# Stepwise mutation of a nanobody against a Moorella PIN domain protein

The target is a PIN domain protein from Moorella.

Target sequence: MDAVVDASAILCAYFPDELSSKAKKLMLDYALGRTNLFGPRLLALELINACLVASRRRRINDEVFIKTAKEITALQIAWIDVEQEAERIFSLSRKYQISAYDTAYIAAAQIKGCELFTADQRLHNAVKKDLKFVRLLSEYP

Starting nanobody, numbered sequentially along the chain: QVQLQESGGGLVQAGGSLRLSCAVSGIISEYDPMYWYRQAPGKQRELVAIIIGSHLQLYADSAKGRFTISRDNTKNTVYLQMDNLKPEDTAVYYCNARKGSVQYWGQGTQVTVSS

In silico complex, binder last:
Amino acid sequence: MDAVVDASAILCAYFPDELSSKAKKLMLDYALGRTNLFGPRLLALELINACLVASRRRRINDEVFIKTAKEITALQIAWIDVEQEAERIFSLSRKYQISAYDTAYIAAAQIKGCELFTADQRLHNAVKKDLKFVRLLSEYP
Amino acid sequence: QVQLQESGGGLVQAGGSLRLSCAVSGIISEYDPMYWYRQAPGKQRELVAIIIGSHLQLYADSAKGRFTISRDNTKNTVYLQMDNLKPEDTAVYYCNARKGSVQYWGQGTQVTVSS
Repeated sequence: MDAVVDASAILCAYFPDELSSKAKKLMLDYALGRTNLFGPRLLALELINACLVASRRRRINDEVFIKTAKEITALQIAWIDVEQEAERIFSLSRKYQISAYDTAYIAAAQIKGCELFTADQRLHNAVKKDLKFVRLLSEYP
Repeated sequence: QVQLQESGGGLVQAGGSLRLSCAVSGIISEYDPMYWYRQAPGKQRELVAIIIGSHLQLYADSAKGRFTISRDNTKNTVYLQMDNLKPEDTAVYYCNARKGSVQYWGQGTQVTVSS
């Protein structure tokens, strides 16, 4: 299957979290070629930032987290260009009161015609009544 | 063409340990993920373990808690540490590497666990 993912969903596989088993199942399906991962280009930077934040919270050696960030950004994620989608991003951002960065993931999923998996409860709550393709990582089959 | 060469198999008593090695003839960091599979006589090849990068290890249920996958990029080698071996672990173990859409297979190493 095809899936758009955000940084929150991927990081649950690399760092201890209550969603680690679901995140690891997603990554297992990726590694076995059962699931293709997609995202907007900004995901690469968001993954680096998420590693930086995790490093600060856990107070672990920065060299270890830099190596981890390099490996996470080397994942074979297919990029979806969303720069031509300004009107869609603006309209959805206004309607659901979410950032253009969050909306970029929604736009990528609409363009690809697949589900978006996120561990971000606030994003899911903002759109779940209308956008059923935005799924919580806890719902990953 | 990358070549994968498994080693470290052999005969071992139940409860024993083995460490399998998979030597990669090229630059191992160009290959991600790296895999261990096994095939018992009369069975289909099954996944044992996956390593994505150096930090994400994923295991089949039959391997969890007993097997550990790792890689050493300075030695261009992937390892499978197998502890508390059982007769049902008897199989040919294969290393596999992915680069893009292409997968490369080693020739396998036999592991035999006697009761």

All structures and outcomes described here come from computation, and none has been measured.

## 1. Y31->P

Binder Y31, in CDR1, has no stable contact with the target. The predicted consequence of Y31->P for complex formation is a large gain. P31 makes no stable contact either, so contacts do not explain the result, although proline may restrict the loop to a favorable shape. This variant becomes the parent sequence, the best design so far and the basis for further mutation.

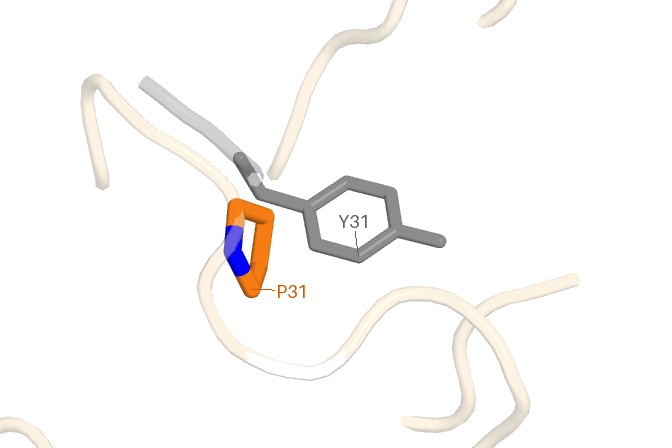
Y31->P, with the old side chain gray and the new one orange; target residues, blue in close-ups, are too distant to appear here. Here and below, any dashes link polar atoms that lie close in one sampled model; some don't hold up in repeat predictions, and the text doesn't count them.

## 2. L58->V

Binder L58, in CDR2, rests against target K24, M27 and L28. After L58->V, the predicted affinity is far lower, and the parent sequence is retained. The variant cannot be placed reliably on the target. Valine is shorter and branches close to the backbone, so it probably fails to reach across this largely nonpolar helical surface.

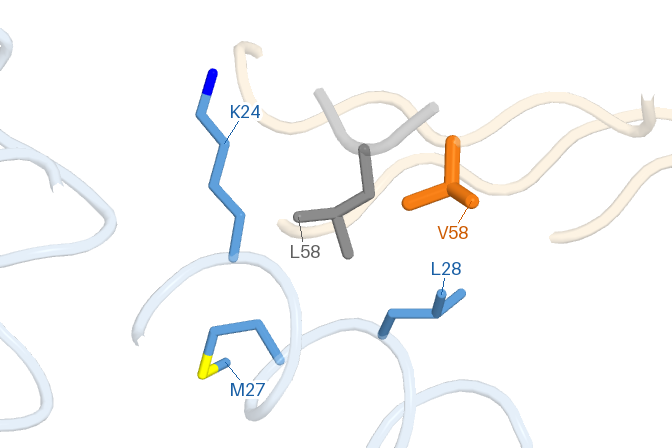
L58->V beside target K24, M27 and L28.

## 3. I52->E/L56->F

In CDR2, binder I52 contacts target Y30, and binder L56 contacts target A13, Y14 and M27. Per the model, I52->E/L56->F sharply lowers affinity, and neither mutation is kept. No convincing bound arrangement emerges. Glutamate may bury a charge, or phenylalanine may crowd its site, but the two effects cannot be separated.

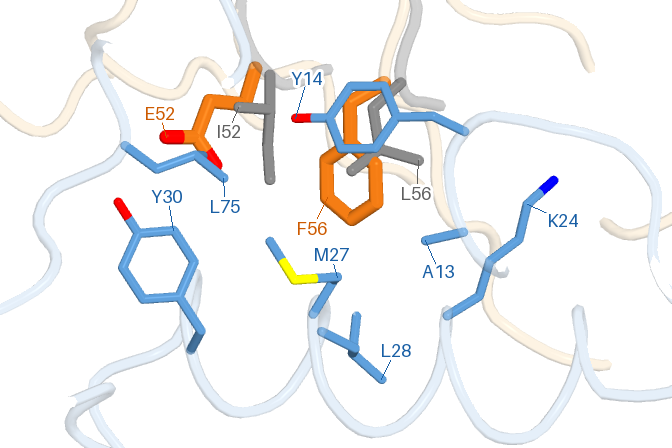
I52->E/L56->F superimposed on the parent pose, with target A13, Y14, M27 and Y30 among the surrounding residues.

## 4. G53->N

Binder G53, in CDR2, only grazes target E71. The computed affinity of the G53->N variant decreases greatly, so glycine stays. N53 hydrogen-bonds to target Y14 and lies against E71, while binder I52 and S54 also gain contacts. These additions do not account for the loss. One possibility is that the turn needs a backbone geometry that glycine adopts more easily.

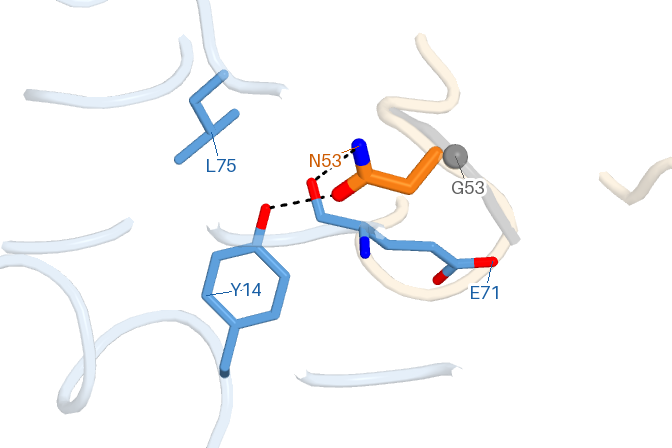
G53->N near target Y14, E71 and L75.

## 5. I52->L

This step replaces binder I52, which leans on target Y30, with its isomer. Variant I52->L is predicted to be affinity-lowering and is set aside. L52 only brushes target Y30, A31, E71 and L75, and binder Y35 loses its packing against target A31. As both side chains are hydrophobic and equal in size, the branching of isoleucine probably gives the better fit.

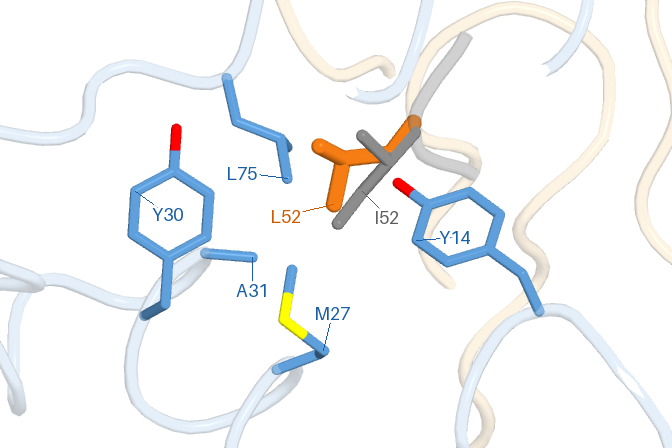
I52->L among target Y14, M27, Y30, A31 and L75.

## 6. L56->R

Binder L56 occupies the patch formed by target A13, Y14 and M27. For complex formation, the modelled result of L56->R is a large loss, and leucine is retained. The model finds no dependable binding mode, plausibly because this hydrophobic patch cannot accommodate a long, charged side chain.

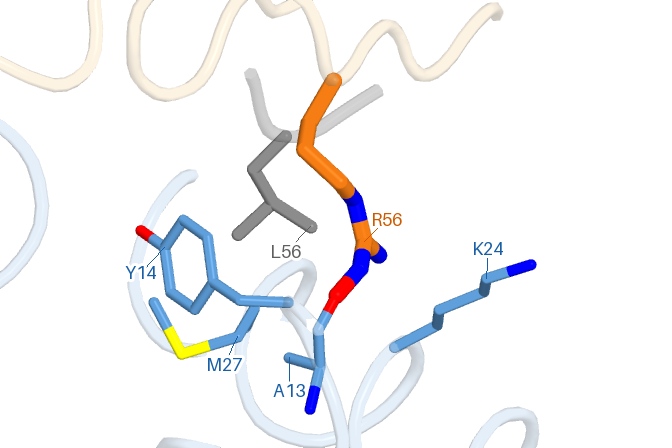
L56->R with target A13, Y14, K24 and M27.

## 7. Q57->T

Binder Q57, in CDR2, makes only glancing contact with target K24. After Q57->T, the expected affinity is lower, and the parent sequence stands. T57 has no persistent contact, and the binder shifts on the target. Binder L47, I50 and I52 lose their packing against target L32, L28 and Y30, respectively. Binder I52 gains target M27, and the backbone of binder G100 hydrogen-bonds to target Q76, but these apparently do not compensate.

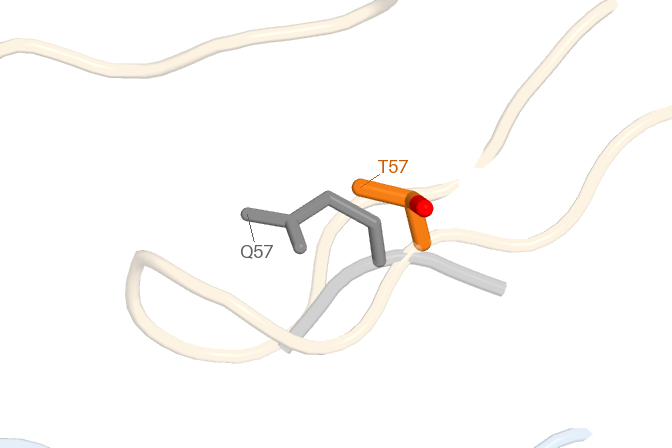
Q57->T, with no target residue near enough to be shown.

## 8. L56->V

Binder L56, which contacts target A13, Y14 and M27, is shortened here. According to the model, L56->V lowers affinity, and it is not carried forward. V56 keeps target A13 and Y14 but loses M27, and binder I50 loses target L28. Binder P33, I52 and S54 gain contacts, yet the smaller side chain probably leaves the patch underfilled.

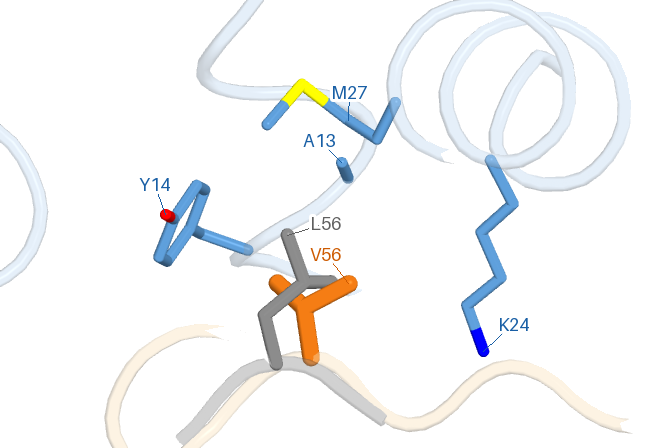
L56->V beside target A13, Y14, K24 and M27.

## 9. H55->E

Binder H55, in CDR2, lies against target K67 and E71 and hydrogen-bonds to E71 through both backbone and side chain. The predicted affinity of the H55->E variant increases, making it the new parent sequence. E55 keeps the packing and backbone bond and forms a salt bridge with target K67, while binder S54 gains a hydrogen bond to target E71. These gains appear to outweigh repulsion from the nearby negative charge of E71.

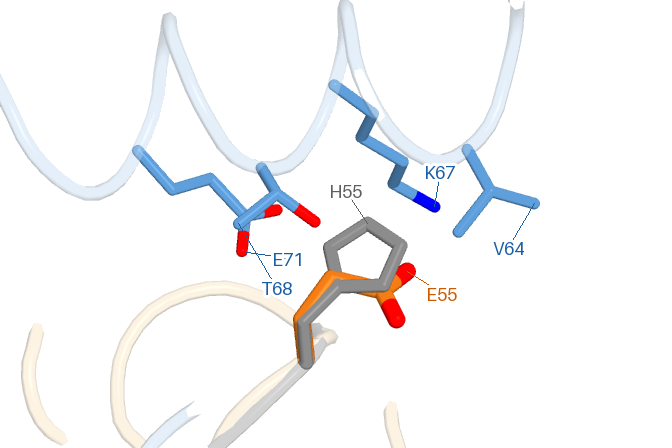
H55->E facing target V64, K67, T68 and E71.

## 10. Q57->W

Binder Q57 still sits at the margin of the interface, just reaching target K24. The model classes variant Q57->W as strongly affinity-lowering, and it is discarded. No reliable complex is obtained, so there are no contacts to interpret. The bulky indole may disturb the segment that presents binder L56 and L58.

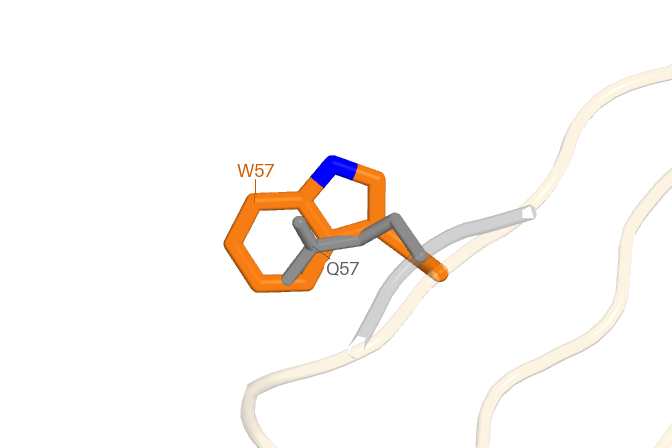
Q57->W, with no target residue within drawing distance.

## 11. E55->L/Q57->P

Binder E55 contacts target K67 and E71, forming a salt bridge with the former, and binder Q57 grazes target K24. The computed effect of E55->L/Q57->P on complex formation is a gain, and both mutations enter the parent sequence. L55 gives up the salt bridge but packs against target K67, T68 and E71 and keeps the backbone bond to E71. P57 has no stable contact, while binder I52 gains target M27 and A31. Leucine may help by removing charge repulsion and covering more of the helix, and proline may stiffen the segment, but neither can be credited alone.

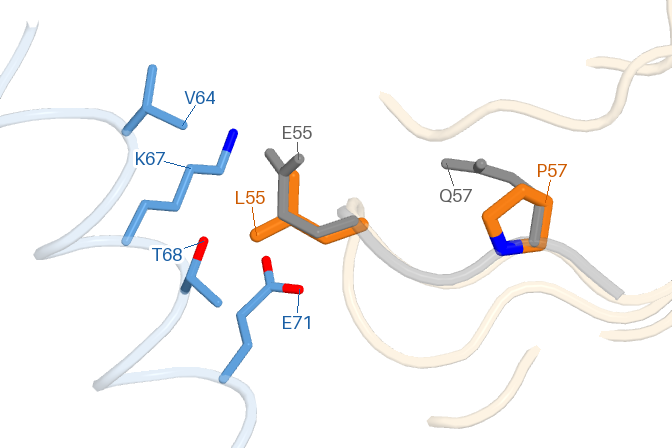
E55->L/Q57->P with target V64, K67, T68 and E71.

## 12. L56->I

In the updated parent sequence, binder L56 still touches target A13, Y14 and M27. After L56->I, the predicted affinity is about the same, and leucine stays. I56 keeps target A13 and Y14 but not M27, and binder I50 loses target L28. Valine loses the same contacts in step 8 and falls behind its parent, so the extra volume of isoleucine, or the changed neighbors, may make the difference.

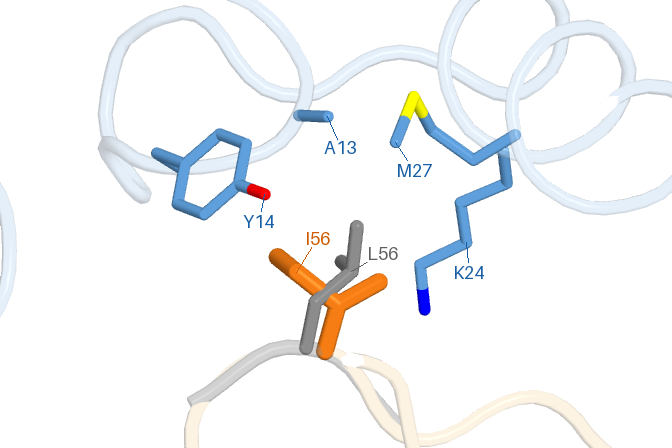
L56->I next to target A13, Y14, K24 and M27.

## 13. L58->M

Binder L58 spans target K24, M27 and L28. Per the model, L58->M reduces affinity, and the mutation is dropped. M58 keeps target M27 and L28 but loses K24, while binder L47 and I50 lose target L32 and L28, respectively. The flexible, unbranched methionine probably supports this hydrophobic cluster less well than leucine does.

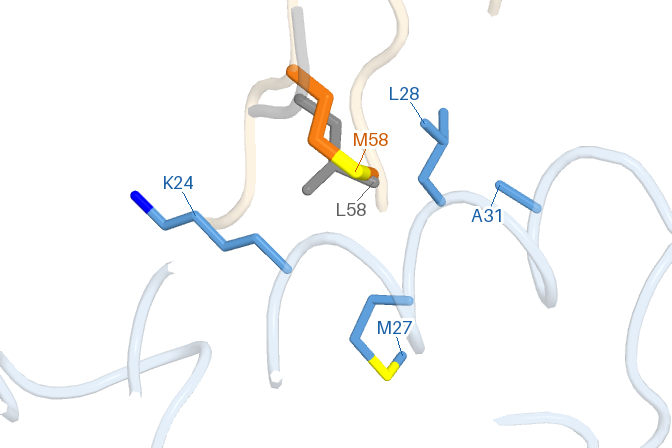
L58->M against target K24, M27, L28 and A31.

## 14. P33->I/Q103->N

Binder P33, in CDR1, rests on target A31, whereas binder Q103, in CDR3, has no lasting target contact. The modelled affinity of the P33->I/Q103->N variant is roughly maintained, and the parent sequence is unchanged. I33 still touches target A31, N103 remains unengaged, and binder K75 gains a salt bridge with target E71. Either nonpolar residue may suffice at position 33, although offsetting effects cannot be excluded.

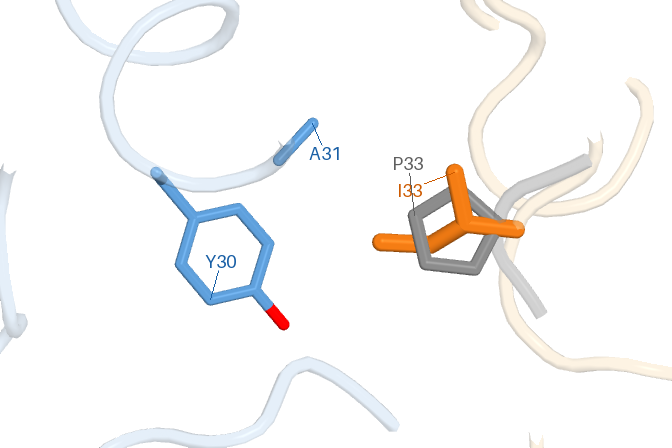
P33->I beside target Y30 and A31.

## 15. D32->Y/L55->R

Binder D32, in CDR1, makes no stable target contact, and binder L55 covers target K67, T68 and E71. Variant D32->Y/L55->R is predicted to be affinity-lowering and is not adopted. Y32 is likewise unengaged. R55 keeps its contacts with target E71 but exchanges K67 and T68 for Y14 and V64. Binder P31 gains target A74, and binder I52 loses target M27. Arginine may be repelled by target K67, but an indirect effect of Y32 is also possible.

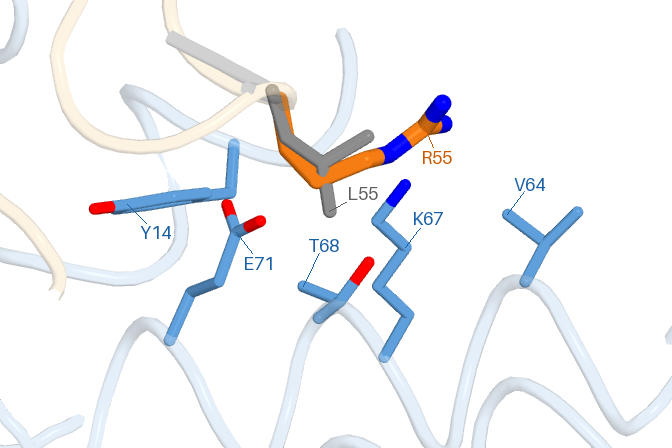
L55->R with target Y14, V64, K67, T68 and E71.

## Final design and preferences of the target

The best design is that of step 11, which carries Y31->P/H55->L/Q57->P relative to the start. It is predicted to bind far better than the starting nanobody, and its interface is modelled with confidence.

Final sequence: QVQLQESGGGLVQAGGSLRLSCAVSGIISEPDPMYWYRQAPGKQRELVAIIIGSLLPLYADSAKGRFTISRDNTKNTVYLQMDNLKPEDTAVYYCNARKGSVQYWGQGTQVTVSS

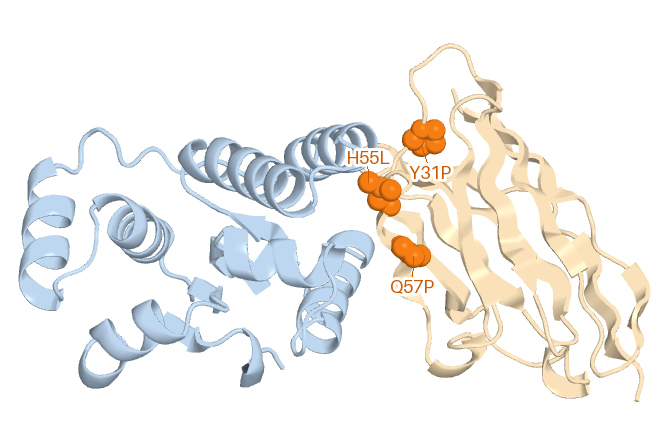
The final complex, with the target pale blue, the binder pale orange and the side chains that differ from the start as orange spheres.

The predictions favor a mostly hydrophobic binder surface, centered on CDR2 and laid across the target helices. Binder L56 covers target A13, Y14 and M27, binder L58 covers target K24, M27 and L28, and binder I52 covers target M27, Y30 and A31. Binder P33, Y35, L47 and I50 extend this surface around target A31 and L32. Hydrogen bonds link binder Y35 to the backbone of target A31, binder S54 to target K67 and E71, and the backbone of binder L55 to target E71.

Among the binder residues tried, the predictions favor isoleucine at 52, glycine at 53, leucine or isoleucine at 56 and leucine at 58. At 55, glutamate improves on histidine, and leucine paired with proline at 57 does better still. Proline is also favored at 31, despite having no stable target contact.

The predictions argue against arginine or valine at 56, threonine or tryptophan at 57, and even the conservative replacements tried at 52 and 58. Glutamate at 52, phenylalanine at 56, tyrosine at 32 and arginine at 55 are suspect, but appear only in paired mutations. Side-chain fit and loop shape seem to matter more on this target than simply adding contacts.